The target was a hemerythrin-like domain-containing protein from Rhodocyclales: MEIVRPGLITGNKVIDQQHQDILTLAREAMSHFDESRGGNSSEFHTLLNNLATLAARHFHTEEALLRRNGCPTLEAHQKEHAAFSERILDLLMKAMAGNLDRSGLLGVMEDWTTHHLLVSDAACSPYLQERKHSDSTHTG

The starting design was a 64-residue minibinder: MSAERFAEFVRRARGALRRLFRNFDEEIFQKMKRILEIGREAMRHGDSELDENWDEFMDFFDSV

A model of the two together, with the target as the first chain:
Amino acid sequence: MEIVRPGLITGNKVIDQQHQDILTLAREAMSHFDESRGGNSSEFHTLLNNLATLAARHFHTEEALLRRNGCPTLEAHQKEHAAFSERILDLLMKAMAGNLDRSGLLGVMEDWTTHHLLVSDAACSPYLQERKHSDSTHTG
Amino acid sequence: MSAERFAEFVRRARGALRRLFRNFDEEIFQKMKRILEIGREAMRHGDSELDENWDEFMDFFDSV
């Protein structure tokens, strides 16, 4: 059973693409855990670095949009992002020290998908839409 | 590189990364990524690049 709908979790193309890129990158990073052929994989650490950057860019983009559109739950959204950032940082710091925590990455991604994407972002999706400066009058 | 020094690098890098998550800047984040790679190589291979640039990296962490 798919837990993420194809193409339109929020309806904002930029946000939805960032979500897909993060999931793709995390899946790629996890594919380097079972490395019986090379042991500790430098690809995992590099992919985690890229994941942290992509997550940070995504959180910034999403928060800026929510702020611009006056989302009443922006602060709660930012707290969720901060909690995920700390977990990503824990994984990255462990990987720097040679500890490749696959189950930790999987858990972060499962929580992000099931709680953040399906609940928090879905509830905020009206504030993630592109608008044409129509707040003062109806343009329809 | 000593375990104590590496632990300090990790602690300082983590603090800087936390600030970058709150104030994202693409260029600064790309530089952070390179510094993290240097720290990892110092741990794996005893590479002296982290030690040679220690003050510069600590100054960078303070600046972000």

The site lay across the target's helices, with small residues such as A52 and A56, the hydrophobic L89, M93 and M96, and the charged R57, E86 and D90. Every structure and binding effect I describe, however plausible, was computed rather than measured. Each mutant was compared with the parent sequence, the best binder up to that point.

The first mutant combined L17N, F24M and L36K. Binder L17 had touched target L89, the loop's F24 had covered target A56, R57 and H60, and binder L36 had met target N49 and M96. Predicted affinity went sharply down. No reliable pose emerged, perhaps because two hydrophobic contacts had turned polar.

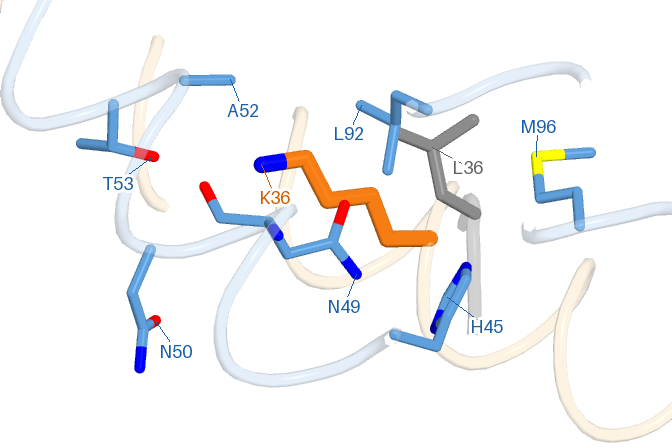
L36K laid onto the parent pose, with the old side chain gray, the new one orange, and target residues including N49 and M96 blue. Throughout, dashed lines are the polar contacts of just the one model drawn; the text goes by what most predictions agree on, which may be fewer bonds.

Next came L17N with R18L, in the binder's first helix, where L17 had touched target L89 and R18 had formed a salt bridge with target E86. With these applied, binding was predicted to fall steeply. The placement was uncertain; plausibly, both nonpolar packing and charge pairing suffered.

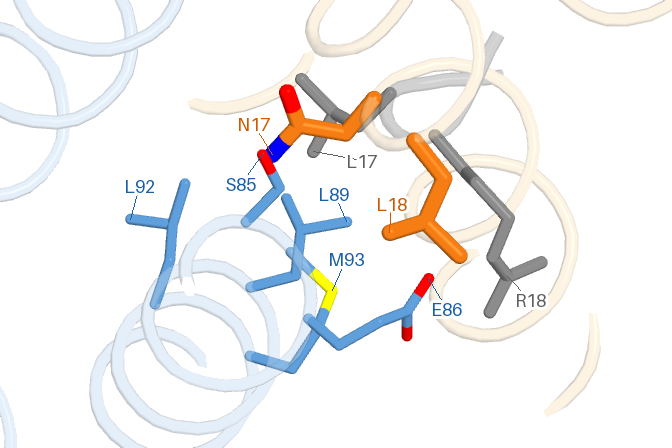
L17N and R18L laid onto the parent pose, near target E86 and L89.

F9W and R40L changed two binder residues that had leaned on target M96, the arginine also reaching target S42 and H45. This mutant was expected to leave the binder far less able to bind. Without a trustworthy pose, crowding by the larger tryptophan was only a guess.

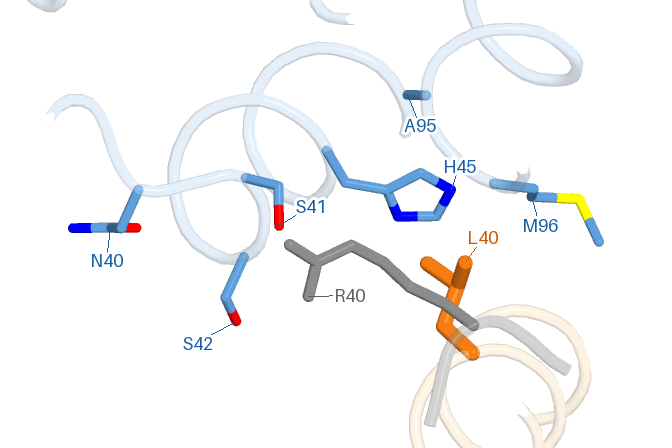
R40L beside target S42, H45 and M96.

Then came F6V, F21S and F24W. Binder F6 had touched target M96; binder F21 had nestled among target A52, A55, A56, F59, S85 and L89; and binder F24 had covered target A56, R57 and H60. Grafting these onto the parent sequence greatly loosened its predicted grip. No clear pose remained. I suspected that serine left a hydrophobic hollow unfilled, though any of the three could have contributed.

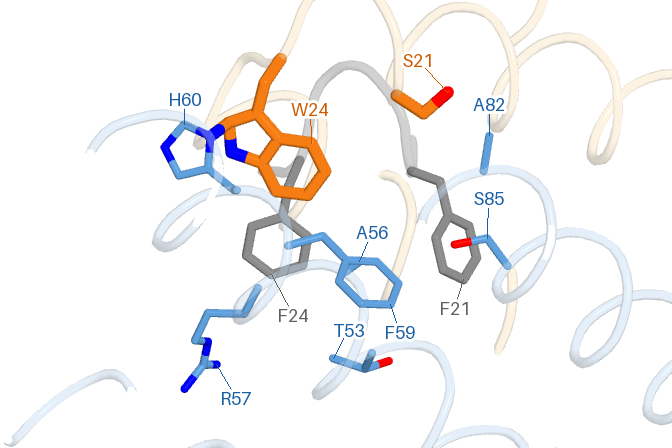
F21S and F24W near target A56, F59 and H60.

R14L, F24A and K33Y followed. Binder R14 had paired with target E86 and D90 while lying against L89 and M93. Binder F24 had covered the patch around target H60, and binder K33 had touched target N49 and hydrogen-bonded to N50. For predicted binding, the combination was highly detrimental. The complex was unresolved, possibly reflecting the loss of salt bridges and an aromatic ring.

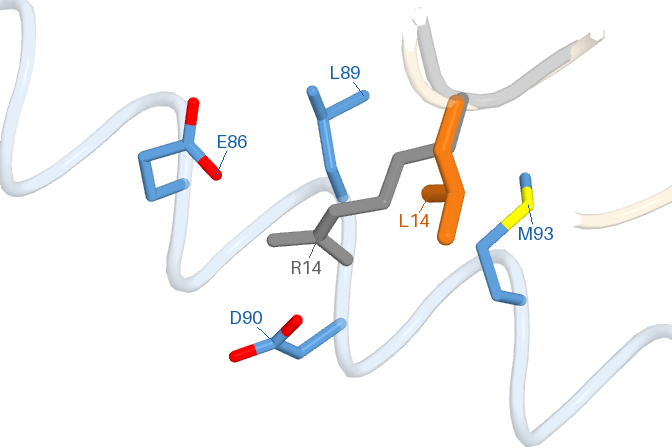
R14L laid onto the parent pose, facing target E86, L89, D90 and M93.

F29Y and E37T sat in the binder's second helix. Its F29 had rested on target A52, T53 and A56, while its E37 had only grazed target H45, T46 and N49. As I read the prediction, this was a large loss for binding. No dependable pose appeared; tyrosine's hydroxyl may have been hard to bury against those small residues.

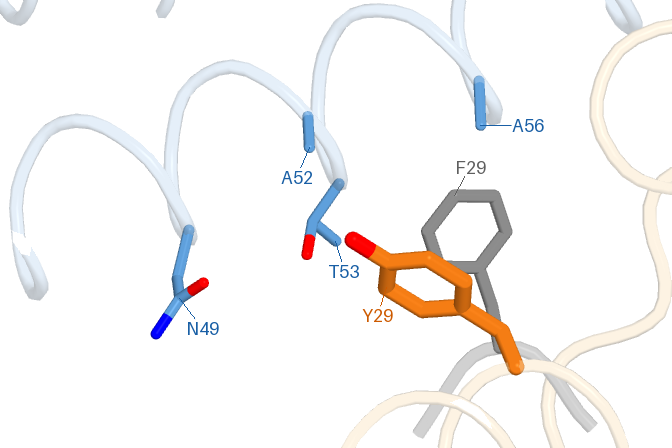
F29Y against target A52, T53 and A56.

R18Y, on its own, replaced the arginine paired with target E86. Predicted affinity went up, and this mutant became the parent sequence. The tyrosine still touched target E86 and now reached L89, suggesting that added hydrophobic packing outweighed the lost salt bridge.

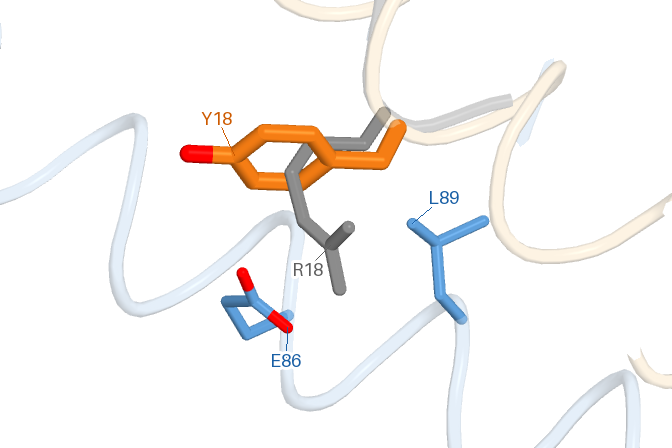
R18Y beside target E86 and L89.

V10L and E37D came next. Binder V10, in the first helix, had touched target M93, and binder E37 had hardly engaged the target. With both applied, binding was predicted to rise greatly, and both were carried forward. The leucine spanned target M93 and M96, and the aspartate hydrogen-bonded to target N49, although binder F9 lost contact with target M96. Either the longer hydrophobic reach or the hydrogen bond could have explained the gain.

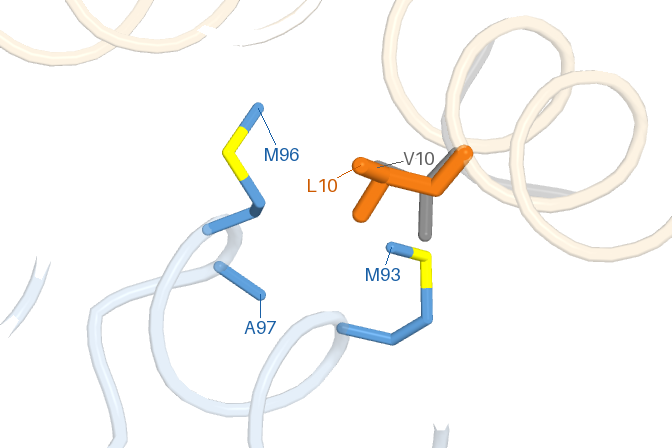
V10L near target M93, M96 and A97.

Another mutant carried L17A, F21W and L36Y. The old leucines had touched target L89 and M96, respectively, and the phenylalanine had filled the hollow around target A56. The binder was predicted to be much less able to bind. It had no convincing placement, perhaps because one side chain was now too small and two too bulky.

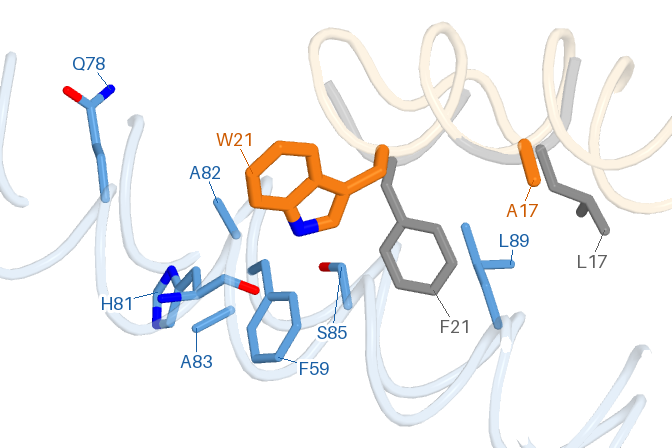
F21W and L17A laid onto the parent pose, near target F59, S85 and L89.

F21H and L36A altered the same hollow-filling ring and the leucine against target M96. Putting them into the parent sequence severely weakened its modelled grip. The pose was uncertain, but a more polar ring and a shorter side chain probably both offered poorer hydrophobic cover.

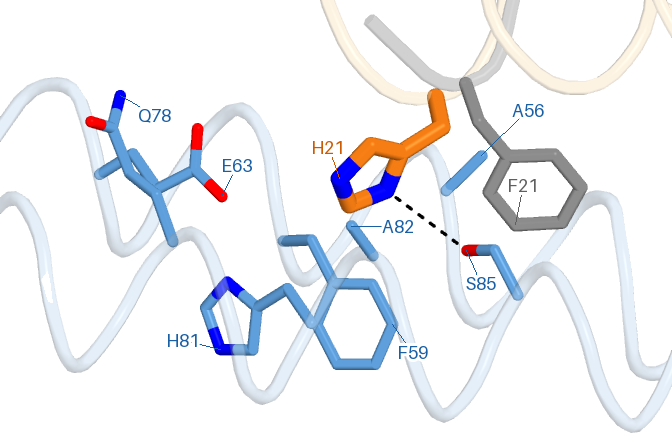
F21H among target A56, F59 and S85.

F21P, K33R and D37Y arrived together. Binder F21 had occupied its hollow, binder K33 had touched target T53 and hydrogen-bonded to N49 and N50, and binder D37 had hydrogen-bonded to target N49. As far as computed binding went, this was strongly detrimental. No reliable complex emerged; proline may have disturbed the first helix besides removing the aromatic ring.

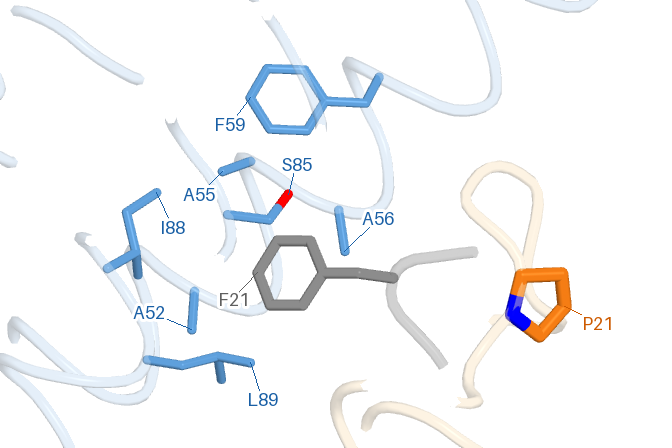
F21P laid onto the parent pose, facing target A52, A56, F59 and L89.

R14K and E26D each preserved a charge. Binder R14 had bridged target E86 and D90, and binder E26, in the second helix, had paired with target R57. The way I saw it, this was a major predicted loss. The aspartate kept its salt bridge, but the lysine held only target D90 and M93, losing E86 and L89. Binder K33 also lost its hydrogen bonds. Arginine's broad charged head may have spanned partners that lysine could not.

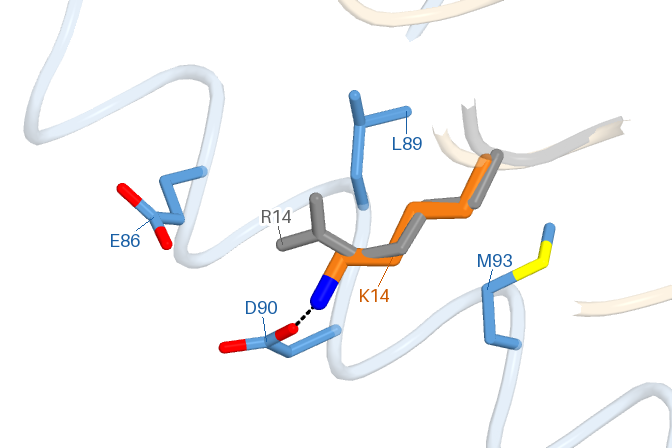
R14K near target E86, L89, D90 and M93.

R40L and M43K changed second-helix residues, the arginine against target H45 and M96, the methionine against target A97. Predicted affinity stayed about flat, and the parent sequence stood. Both replacements kept those contacts, so their carbon chains apparently sufficed. In hindsight, that cast suspicion on F9W in the earlier pairing with R40L, though the parent differed.

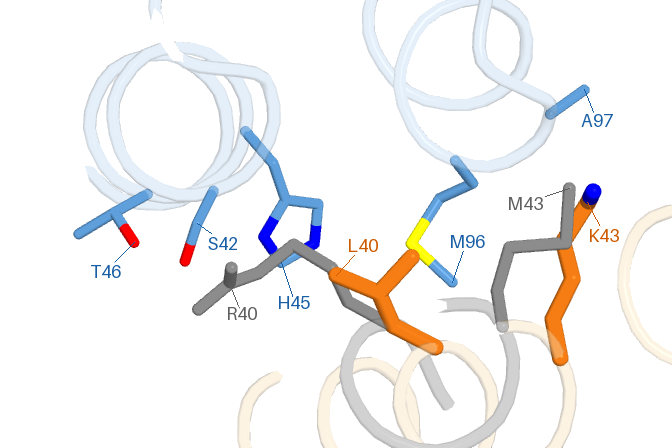
R40L and M43K beside target H45, M96 and A97.

Y18R, Q30R and K33L followed. Binder Y18 had touched target E86 and L89, binder Q30 had skimmed target T53 and R57, and binder K33 had hydrogen-bonded to target N49 and N50. With these applied, modelled binding went up, giving a new parent sequence. The restored arginine paired with target E86 while keeping the L89 contact. The leucine rested on target N49, and binder R30 sat near target R57, a potentially repulsive pairing.

Elsewhere, binder F9 regained target M96, binder L36 reached target M93, and binder F21 exchanged target F59 for I88. Better overall packing seemed a likely reason, but no single mutation could take the credit.

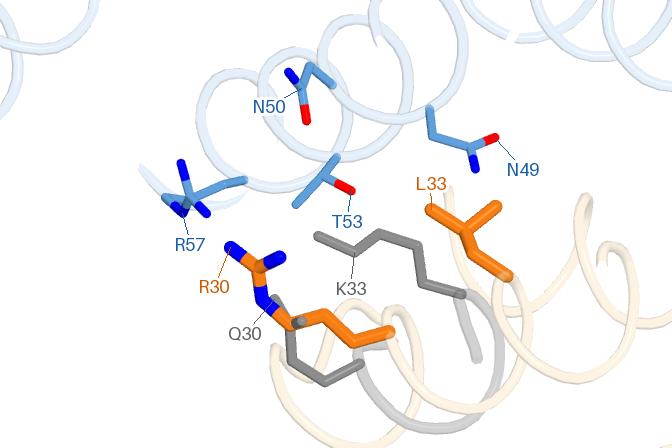
K33L and Q30R near target N49, T53 and R57.

F24D changed only the loop residue covering target A56, R57 and H60. It was expected to leave the binder far less able to bind. No credible pose remained, suggesting that this patch needed a broad nonpolar cover more than a negative charge near target R57.

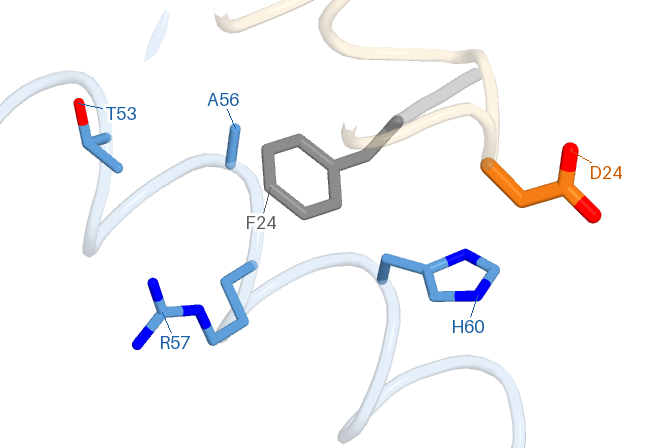
F24D beside target A56, R57 and H60.

D37H replaced an aspartate that by then only brushed target N49. Grafting it on left the predicted grip essentially unchanged, and it was not kept. The histidine made no lasting contact, and binder L36 lost target M93. Position 37 seemed peripheral in this setting.

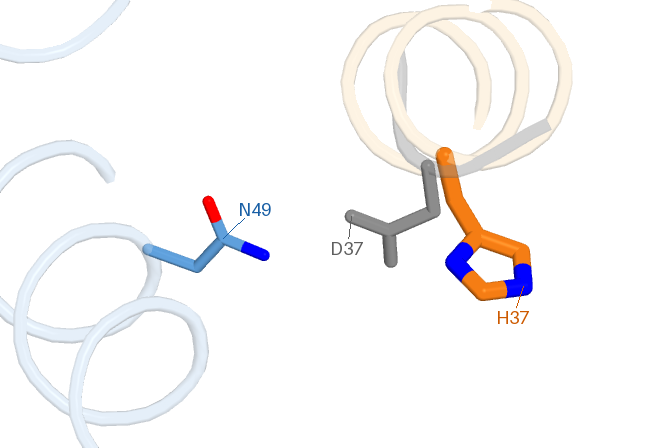
D37H near target N49.

The best design therefore carried V10L, Q30R, K33L and E37D, with position 18 back at arginine: MSAERFAEFLRRARGALRRLFRNFDEEIFRKMLRILDIGREAMRHGDSELDENWDEFMDFFDSV

It was predicted to bind far better than the starting design, with a confidently modelled interface.

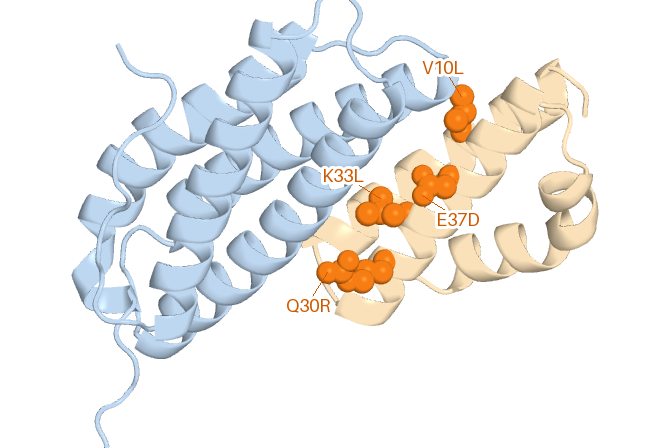
The final complex, with the target pale blue, the binder pale orange, and side chains that differed from the start as orange spheres.

So what did this target want? The predictions favored phenylalanines at binder positions 21, 24 and 29 around target A56, and leucine at binder 17 against target L89. Binder F6, F9, L10 and L36 supplied hydrophobic cover around target M96. Binder R14 paired with target E86 and D90, and binder E26 with target R57. At binder 18, arginine or tyrosine served, ideally reaching both target E86 and L89. Leucine suited binder 33 in combination, while positions 37, 40 and 43 tolerated some change.

The predictions argued most directly against aspartate at binder 24. They also disfavored mutants that replaced binder F21 or F29, made L17 small or polar, altered L36, or swapped R14 even for lysine, although each of those warnings came from mutations made together.